Mutating a nanobody against a Micrococcales methyltransferase domain-containing protein

Our starting design is a 123-residue nanobody: QVQLQESGGGLVQAGGSLRVSCAASGRPISRYITAWFRQAPGKEREFLAAMGFNDNTKYGDSVRGRFTISRDYAKNSVDLQLDGLRPEDTAVYYCAAKNSLLRYSDPESYEYWGQGTQVTVSS

Its target is a methyltransferase domain-containing protein from Micrococcales: MARPPDVPARVAWAVDLLDPRPDDVVLEVGGGPGVSASLVCARLTTGRLVEVERSPVAVARTRARAADHVDAGRLVLVEGALASARLEPSSVDRALALDVGAFWAADPAAELDVLARALRPGAPLLVLYGAGSPTGPGRVVPVVRAALGRHGFVDVRTVEAAEGWGVTARRAPAALSEPTGTLPA

Folding the sequences together gives this model.
């Protein structure tokens, strides 16, 4: 007997903010137990969710939770580290990273370079964290904003809500999309 | 799980055209990134074209403008129209499919392959 899923408020909020269109190719970095994947896939018709996840255990959990979406081809799982992924350039319409520490706790240069190459020019990237994060936005947001500015992202904005906080940005236009350029944030 | 079969190869004079087709069985081909490669004797497999999600297409530099990839939902196929053929286009043409967003031009990223169809272009 299945019970209705308990969707954490931060996950529902992040997917609403991401606003996937029915025909989008959406990239998610990390995915935890697959709740966000289920919510994104529910909004897609001809679109696809591609999830890059380094943990084989997390991949197996997501495959099991969202088996119908995997079978339909709506959810595409890529096992591996984002920094090592050789993704098709300019193939992603929007990207989400929810509760991913790599963007502030270490140097995210390789991850951001991969994201900038994979996203279409002008496409949004959302780097979000739930309200329950013990670190808080004061420490994280300035670091993430600076990193985005150095790695081919523009229109960098801070987001704060009851459910969570983070940074949104857009992949630079094609004429300005040189990933090696560095800009202070 | 998906099985791919190429067809439409043959002998054609230089300047001519052929249409090669990649038909899928077992699953709808639209669930996959599908690509065409070719391989001439003694050479590495060469990327020609890919059909991405949402009919997004990519082409290799050597064939841009001469070859056209398309999807036929009724036949469950991804086809490659070969125009302006030259003797250098002589090769076995292979269809491949995958369930990932890895680089389309990388043959090692593809999980499923057809048996190939021979295209021979005479002078």
């Amino acid at each position: 007997m299945a019970r209705p899923p308990d969707v954490p408020a931060r996950v529902a909020w992040a997917v609403d903010l991401l606003d996937p269109r029915p025909d989008d190719v959406v990239l998610e970095v990390g995915g935890g137990p697959g709740v966000s994947a289920s919510l994104v896939c529910a909004r897609l018709t001809t679109g696809r969710l591609v999830e890059v996840e380094r943990s084989p255990v997390a991949v197996a959990r997501t495959r099991a939770r969202a088996a119908d979406h995997v079978d339909a081809g709506r959810l595409v799982l890529v096992e591996g580290a984002l920094a090592s992924a050789r993704l098709e350039p300019s193939s992603v319409d929007r990207a989400l990273a929810l509760d991913v520490g790599a963007f502030w706790a270490a140097d995210p240069a390789a991850e951001l370079d991969v994201l900038a190459r994979a996203l279409r020019p002008g496409a949004p990237l959302l780097v979000l964290y739930g309200a329950g994060s013990p670190t808080g936005p004061g420490r994280v947001v300035p670091v993430v904003r600076a990193a985005l500015g150095r790695h081919g992202f523009v229109d960098v904005r801070t987001v704060e809500a009851a459910e969570g906080w983070g940074v949104t940005a857009r992949r630079a236009p094609a004429a300005l999309s040189e990933p090696t350029g560095t800009l202070p944030a | 799980q998906v099985q791919l079969q190429e067809s439409g190869g043959g002998l054609v004079q230089a300047g001519g055209s052929l249409r090669v087709s990649c038909a899928a069985s077992g699953r709808p081909i639209s669930r996959y990134i599908t690509a065409w490669f070719r391989q001439a004797p003694g050479k590495e497999r060469e990327f020609l074209a890919a059909m991405g999600f949402n009919d997004n297409t990519k082409y290799g530099d050597s064939v841009r403008g001469r070859f056209t990839i398309s999807r036929d939902y009724a036949k469950n196929s991804v086809d490659l129209q070969l125009d302006g053929l030259r003797p250098e286009d002589t090769a076995v043409y292979y269809c491949a499919a995958k369930n990932s967003l890895l680089r389309y031009s990388d043959p090692e990223s593809y999980e499923y392959w057809g048996q190939g169809t021979q295209v021979t272009v005479s002078s």

Nothing here is measured; every structure and every effect on binding is a prediction. Numbering runs sequentially along each chain, not by an antibody scheme.

The nanobody uses all three binding loops. CDR1 meets target Arg48, Asp71 and Ala72. In CDR2, Phe53 rests against target Val25 and Arg48, and Lys58 pairs with target Glu88. CDR3 lies backbone to backbone with target Arg86 and Glu88 and sets its Leu101 against target Val25 and Val50. Each candidate mutates the best nanobody so far, the incumbent, and is compared with it.

1. Binder Asn54 hydrogen-bonds to the backbone of target Asp23. Does N54H make this a better predicted binder? Result: No, it is about the same, and the starting design stays. Histidine leans on Asp23 and bonds to target Asp93 instead, apparently an even trade.

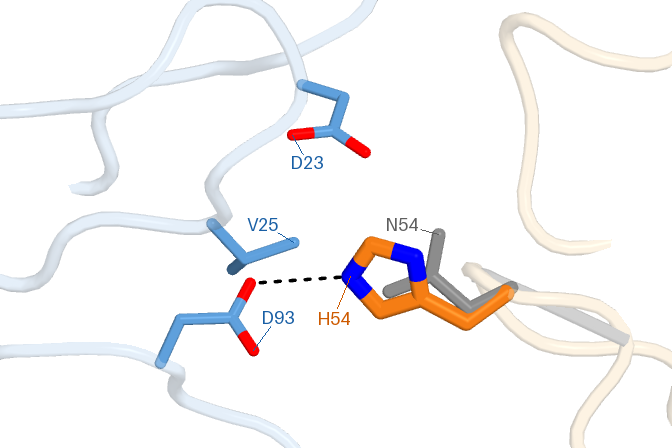
N54H near target Asp23, Val25 and Asp93, with the old binder laid onto the new pose, the old side chain gray, the new one orange and target residues blue. Throughout, dashed lines are the polar contacts of just the one model drawn; the text counts only contacts that most of the models share.

2. Binder Arg103 shares a backbone hydrogen bond with target Arg86, their positive charges close together. Can you tell me whether R103P weakens predicted binding? Result: It is far stronger, in fact, and this becomes the incumbent. Proline rests against Arg86 without the backbone bond, and binder Arg27 loses its bond to target Asp71. Relief of repulsion probably helps, and proline's ring may hold CDR3 in a favorable shape.

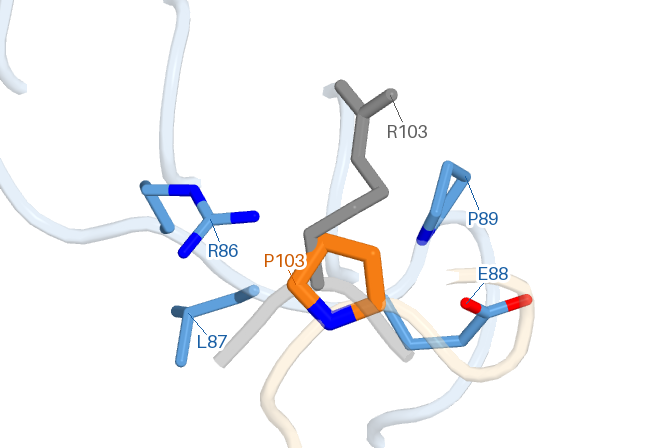
R103P beside target Arg86, Leu87, Glu88 and Pro89.

3. Binder Leu102 also lies against target Arg86. Could L102Y boost binding? Result: No, it is predicted to reduce binding, so leucine stays. Tyrosine keeps the Arg86 contact, while binder Arg31 gains a bond to the backbone of target Asp71 and binder Asn99 loses its packing against target Gly73. These shifts do not clearly explain the loss.

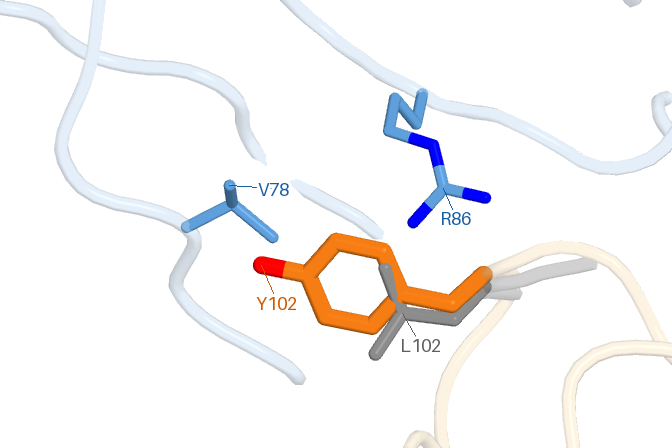
L102Y with target Val78 and Arg86.

4. In CDR3, Asn99 hydrogen-bonds to target Arg48 and to the backbone of target Gly73, against which it sits. Does N99H give better affinity than the incumbent has? Result: No, poorer predicted affinity. Histidine only grazes target Gly73 and Val76, suggesting that its ring cannot reproduce the bonding geometry of the smaller amide.

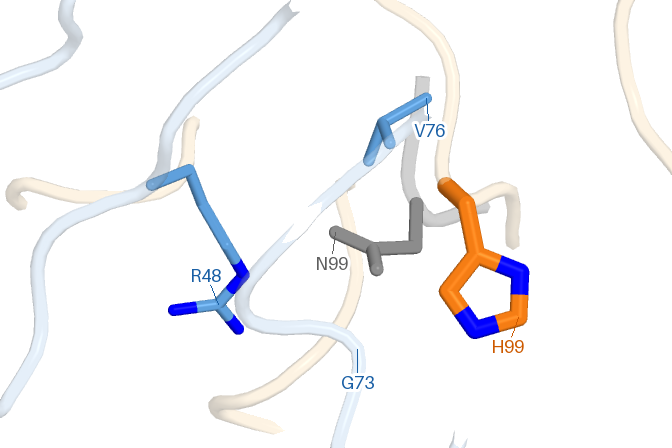
N99H with target Arg48, Gly73 and Val76.

5. Binder Leu101 touches target Val25 and Val50 and shares a backbone bond with target Glu88. Does L101N make a better binder? Result: No, a far worse one in the prediction. Asparagine keeps Val50 and the backbone bond and adds a hydrogen bond to target Ser91, but it leaves Val25, and binder Asn99 loses its bond to target Arg48. A polar amide probably suits this greasy patch poorly.

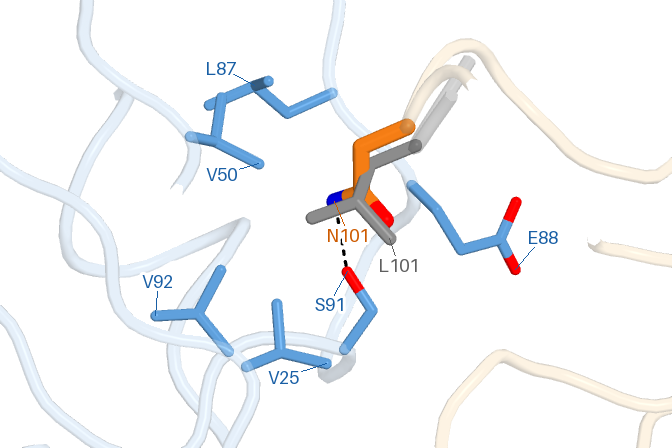
L101N among target Val25, Val50, Glu88 and Ser91.

6. Asn56 in CDR2 just brushes target Ser90, while Tyr104 in CDR3 lies against target Glu88 and bonds to it through its own backbone. Would you expect N56R+Y104F to weaken binding? Result: Predicted binding is stronger, in fact, and both mutations are carried forward. Arg56 forms a salt bridge with target Asp93, despite the like charge of target Arg120 nearby, and Phe104 keeps tyrosine's contacts. The bridge is a plausible reason, but neither mutation is tested alone.

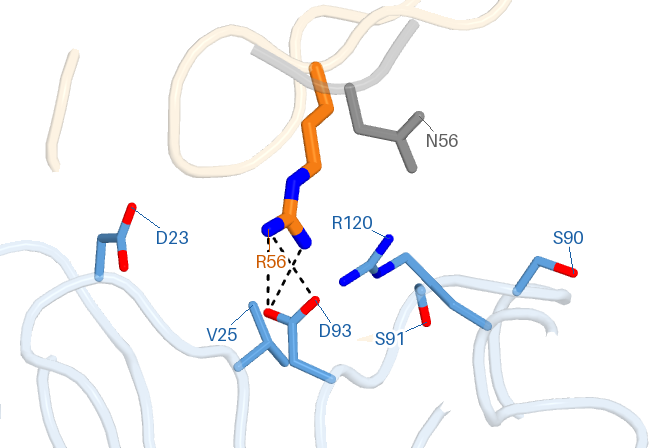
N56R with target Ser90, Asp93 and Arg120.

7. Binder Leu101 now rests on target Val50, still sharing its backbone bond with target Glu88. Could L101P boost binding? Result: No, predicted binding falls sharply. Proline keeps those contacts and adds target Val76, Val78 and Leu87, while binder Arg31 loses its bond to target Ala72. Touching more residues is not enough; perhaps the rigid ring strains the loop at this position.

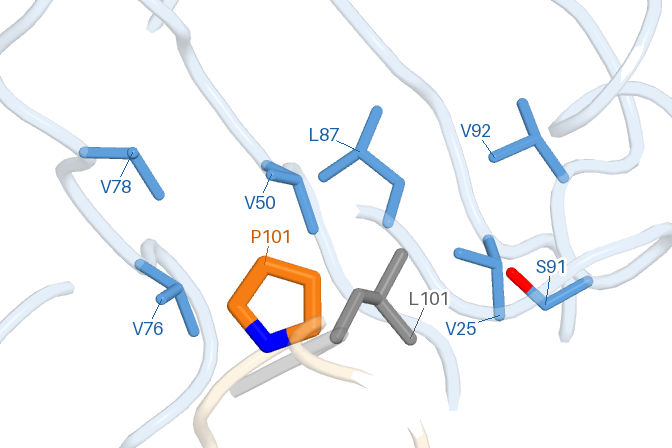
L101P among target Val50, Val76, Val78 and Leu87.

8. Binder Arg56 pairs with target Asp93, and binder Phe104 lies against target Glu88. Does R56L+F104L improve on the incumbent's affinity? Result: No, computed affinity is far poorer. Leu56 has no salt bridge and scarcely reaches target Ser90. Leu104 keeps the Glu88 contacts, though binder Lys58 no longer nestles against that residue. The lost bridge, the lost aromatic ring or both may be responsible.

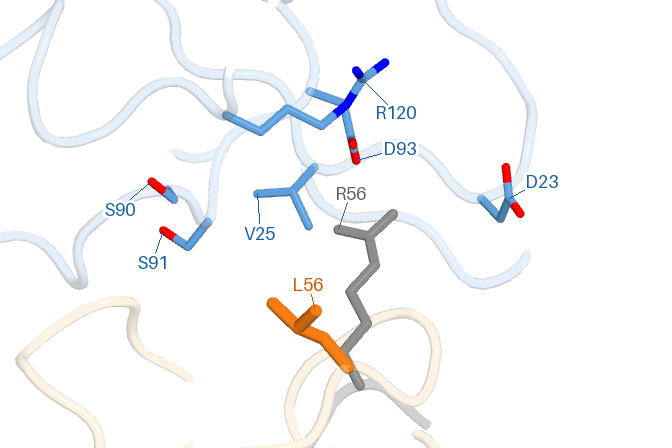
R56L with target Ser90, Asp93 and Arg120.

9. Binder Pro103 rests against target Arg86. Does P103L make a better binder? Result: No, it is modelled as a worse one. Leucine touches Arg86 and restores the backbone bond, but neighboring binder Leu102 loses its own contact there. Since leucine is also uncharged, proline seems to offer more than relief from repulsion, perhaps its restraint of the backbone.

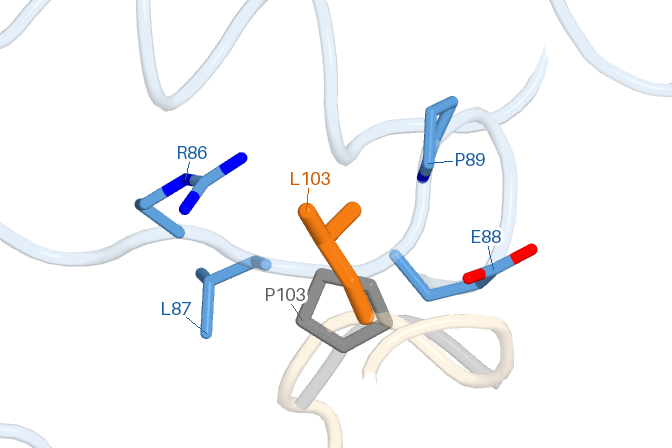
P103L beside target Arg86, Leu87, Glu88 and Pro89.

10. Binder Lys58 lies along target Glu88 and forms a salt bridge with it. Might K58D make a weaker binder? Result: Yes, a far weaker one by prediction. Aspartate removes the bridge and puts a negative charge near Glu88, most likely turning attraction into repulsion.

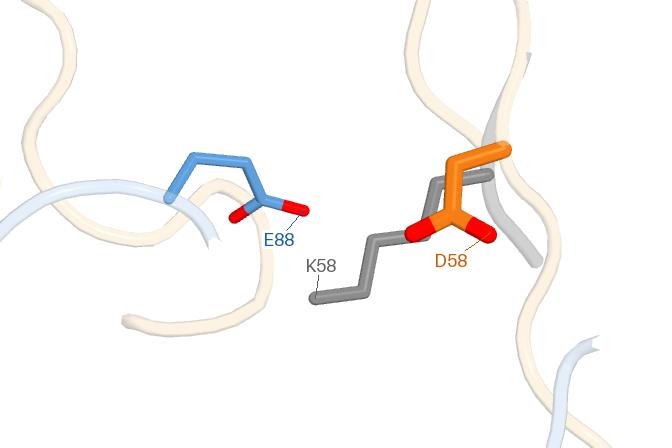
K58D with target Glu88.

11. Arg31 in CDR1 touches target Ala72 and bonds to its backbone. Its own backbone bonds to target Arg48, while its charge sits near target Arg48 and Arg74. Binder Arg56 pairs with target Asp93. Could R31Y+R56I boost binding? Result: No, it is expected to reduce binding. Tyr31 keeps only the backbone bond to Arg48, and Ile56 gives up the bridge for contact with target Arg120. Losing the bridge may outweigh any relief of repulsion, though the effects cannot be separated.

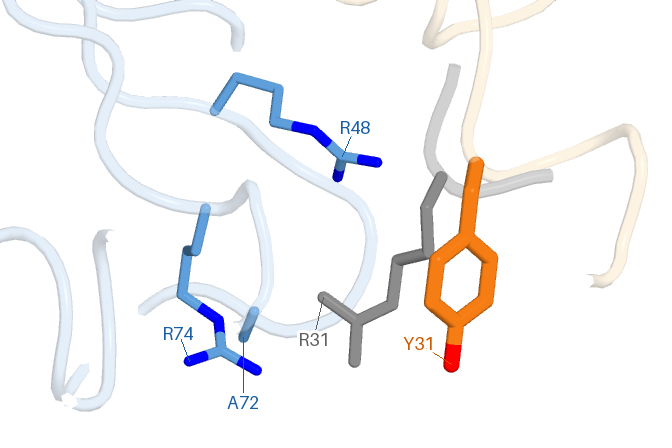
R31Y with target Arg48, Ala72 and Arg74.

12. Binder Arg31 therefore remains beside those target arginines, and binder Phe53 covers target Val25 and Arg48. Does R31V+F53Y give better affinity than the incumbent has? Result: Yes, better predicted affinity, and this candidate takes over. Val31 retains the backbone bond to Arg48 but lets go of target Ala72, while Tyr53 keeps the ring's contacts. Removing a positive charge from a positive neighborhood plausibly helps, although the tyrosine may contribute too.

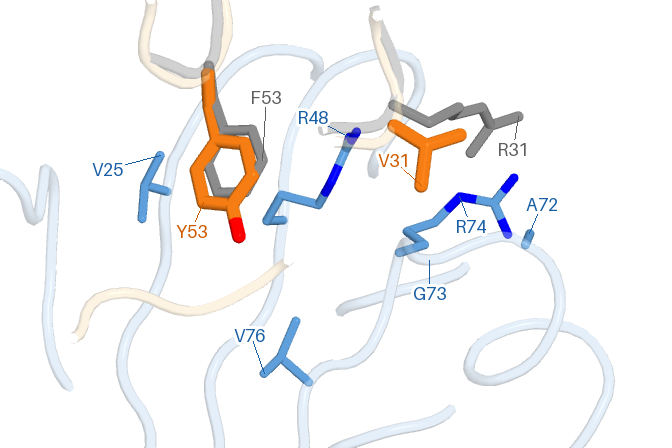
R31V+F53Y with target Val25, Arg48, Ala72 and Arg74.

13. Binder Tyr53 lies against target Val25 and Arg48, and binder Leu101 against target Val50. Does Y53F+L101F make a better binder? Result: No, a far worse predicted binder. Phe53 keeps the same partners, and Phe101 spreads across target Val25, Val50, Leu87, Glu88, Ser91 and Val92. Among other shifts, binder Val31 and Asn99 lose their hydrogen bonds to target Arg48 and Gly73, respectively. Earlier incumbents carry Phe53, so excess bulk at 101 is the likelier cause, though it is not isolated.

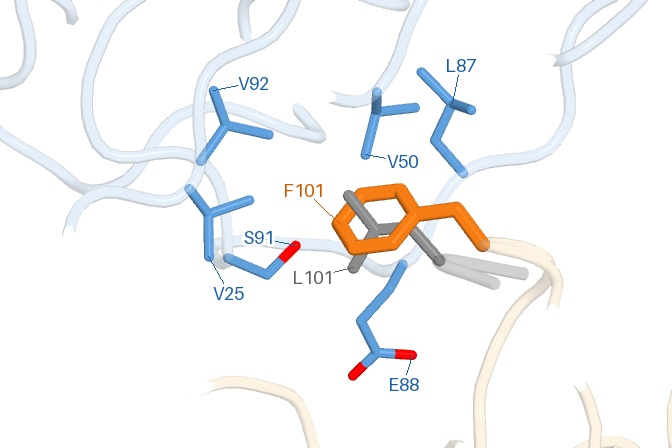
L101F among target Val25, Val50, Leu87, Glu88, Ser91 and Val92.

14. Binder Tyr53 still covers target Val25 and Arg48, and binder Arg56 still pairs with target Asp93. Can you tell me whether Y53D+R56L weakens binding? Result: Yes, predicted binding is far weaker. Asp53 touches Val25 and gains a salt bridge to Arg48, while Leu56 loses its bridge and meets target Ser91. Binder Ser30 loses its backbone bond to Arg48, and binder Asn99 trades its bond to target Gly73 for one to Arg48. The new charge pair apparently cannot repay the combined loss of the ring and the old bridge.

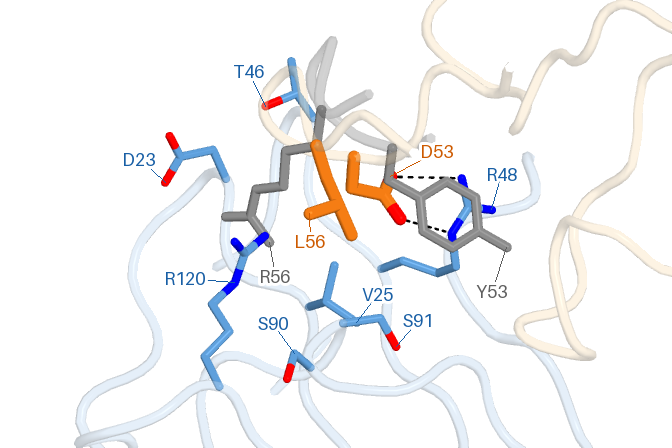
Y53D+R56L with target Val25, Arg48, Ser91 and Arg120.

15. Binder Pro103 sits against target Arg86. Could P103Y boost binding? Result: No, it is predicted to reduce binding. Tyrosine touches Arg86 and regains the backbone bond, reaches target Leu87 and Pro89, and hydrogen-bonds to target Arg117. These added contacts do not explain a loss, which again suggests that proline's shape matters here.

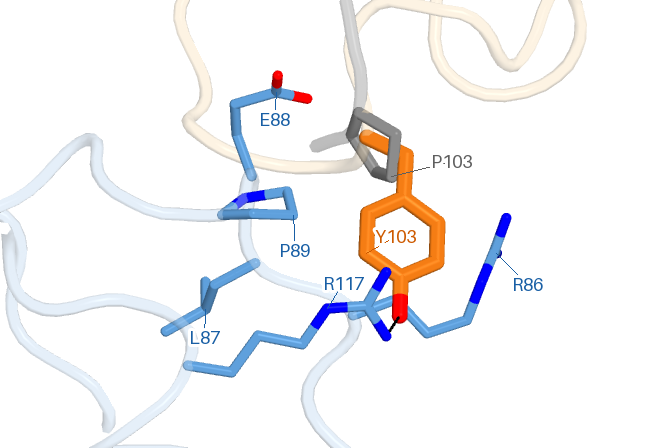
P103Y with target Arg86, Leu87, Pro89 and Arg117.

The best design is candidate 12, carrying R31V+F53Y+N56R+R103P+Y104F. It is predicted to bind far better than the start, and its interface is modelled with confidence.

Its sequence is: QVQLQESGGGLVQAGGSLRVSCAASGRPISVYITAWFRQAPGKEREFLAAMGYNDRTKYGDSVRGRFTISRDYAKNSVDLQLDGLRPEDTAVYYCAAKNSLLPFSDPESYEYWGQGTQVTVSS

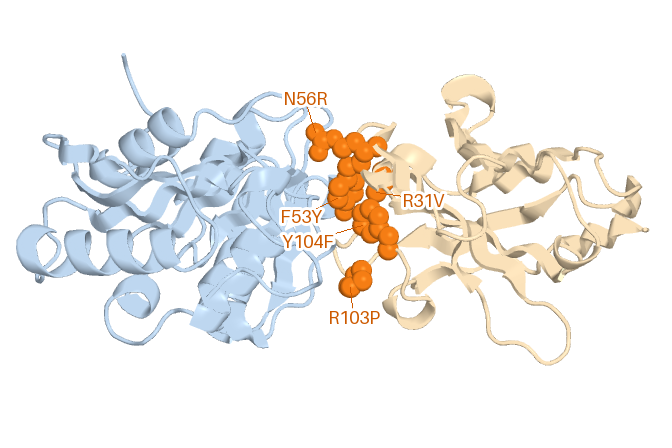
The whole final complex, with the target pale blue, the binder pale orange and side chains that differ from the start as orange spheres.

So what does this target want from a binder? In CDR3, the predictions favor a small hydrogen-bonding Asn99, a medium-sized hydrophobic Leu101 on target Val50, and Leu102 with a rigid Pro103 against target Arg86. In CDR2, they favor positive side chains facing the target's acids, Lys58 at Glu88 and Arg56 at Asp93, and an aromatic ring at 53 over target Val25 and Arg48. A neutral Val31 and an aromatic Phe104 complete the preferred set, though the evidence at 31, 53, 56 and 104 comes only from paired mutations.

The predictions disfavor a negative charge at binder position 58, histidine at 99, tyrosine at 102, and polar, rigid or probably oversized residues at 101. They also disfavor giving up Pro103, even for a residue that makes more contacts.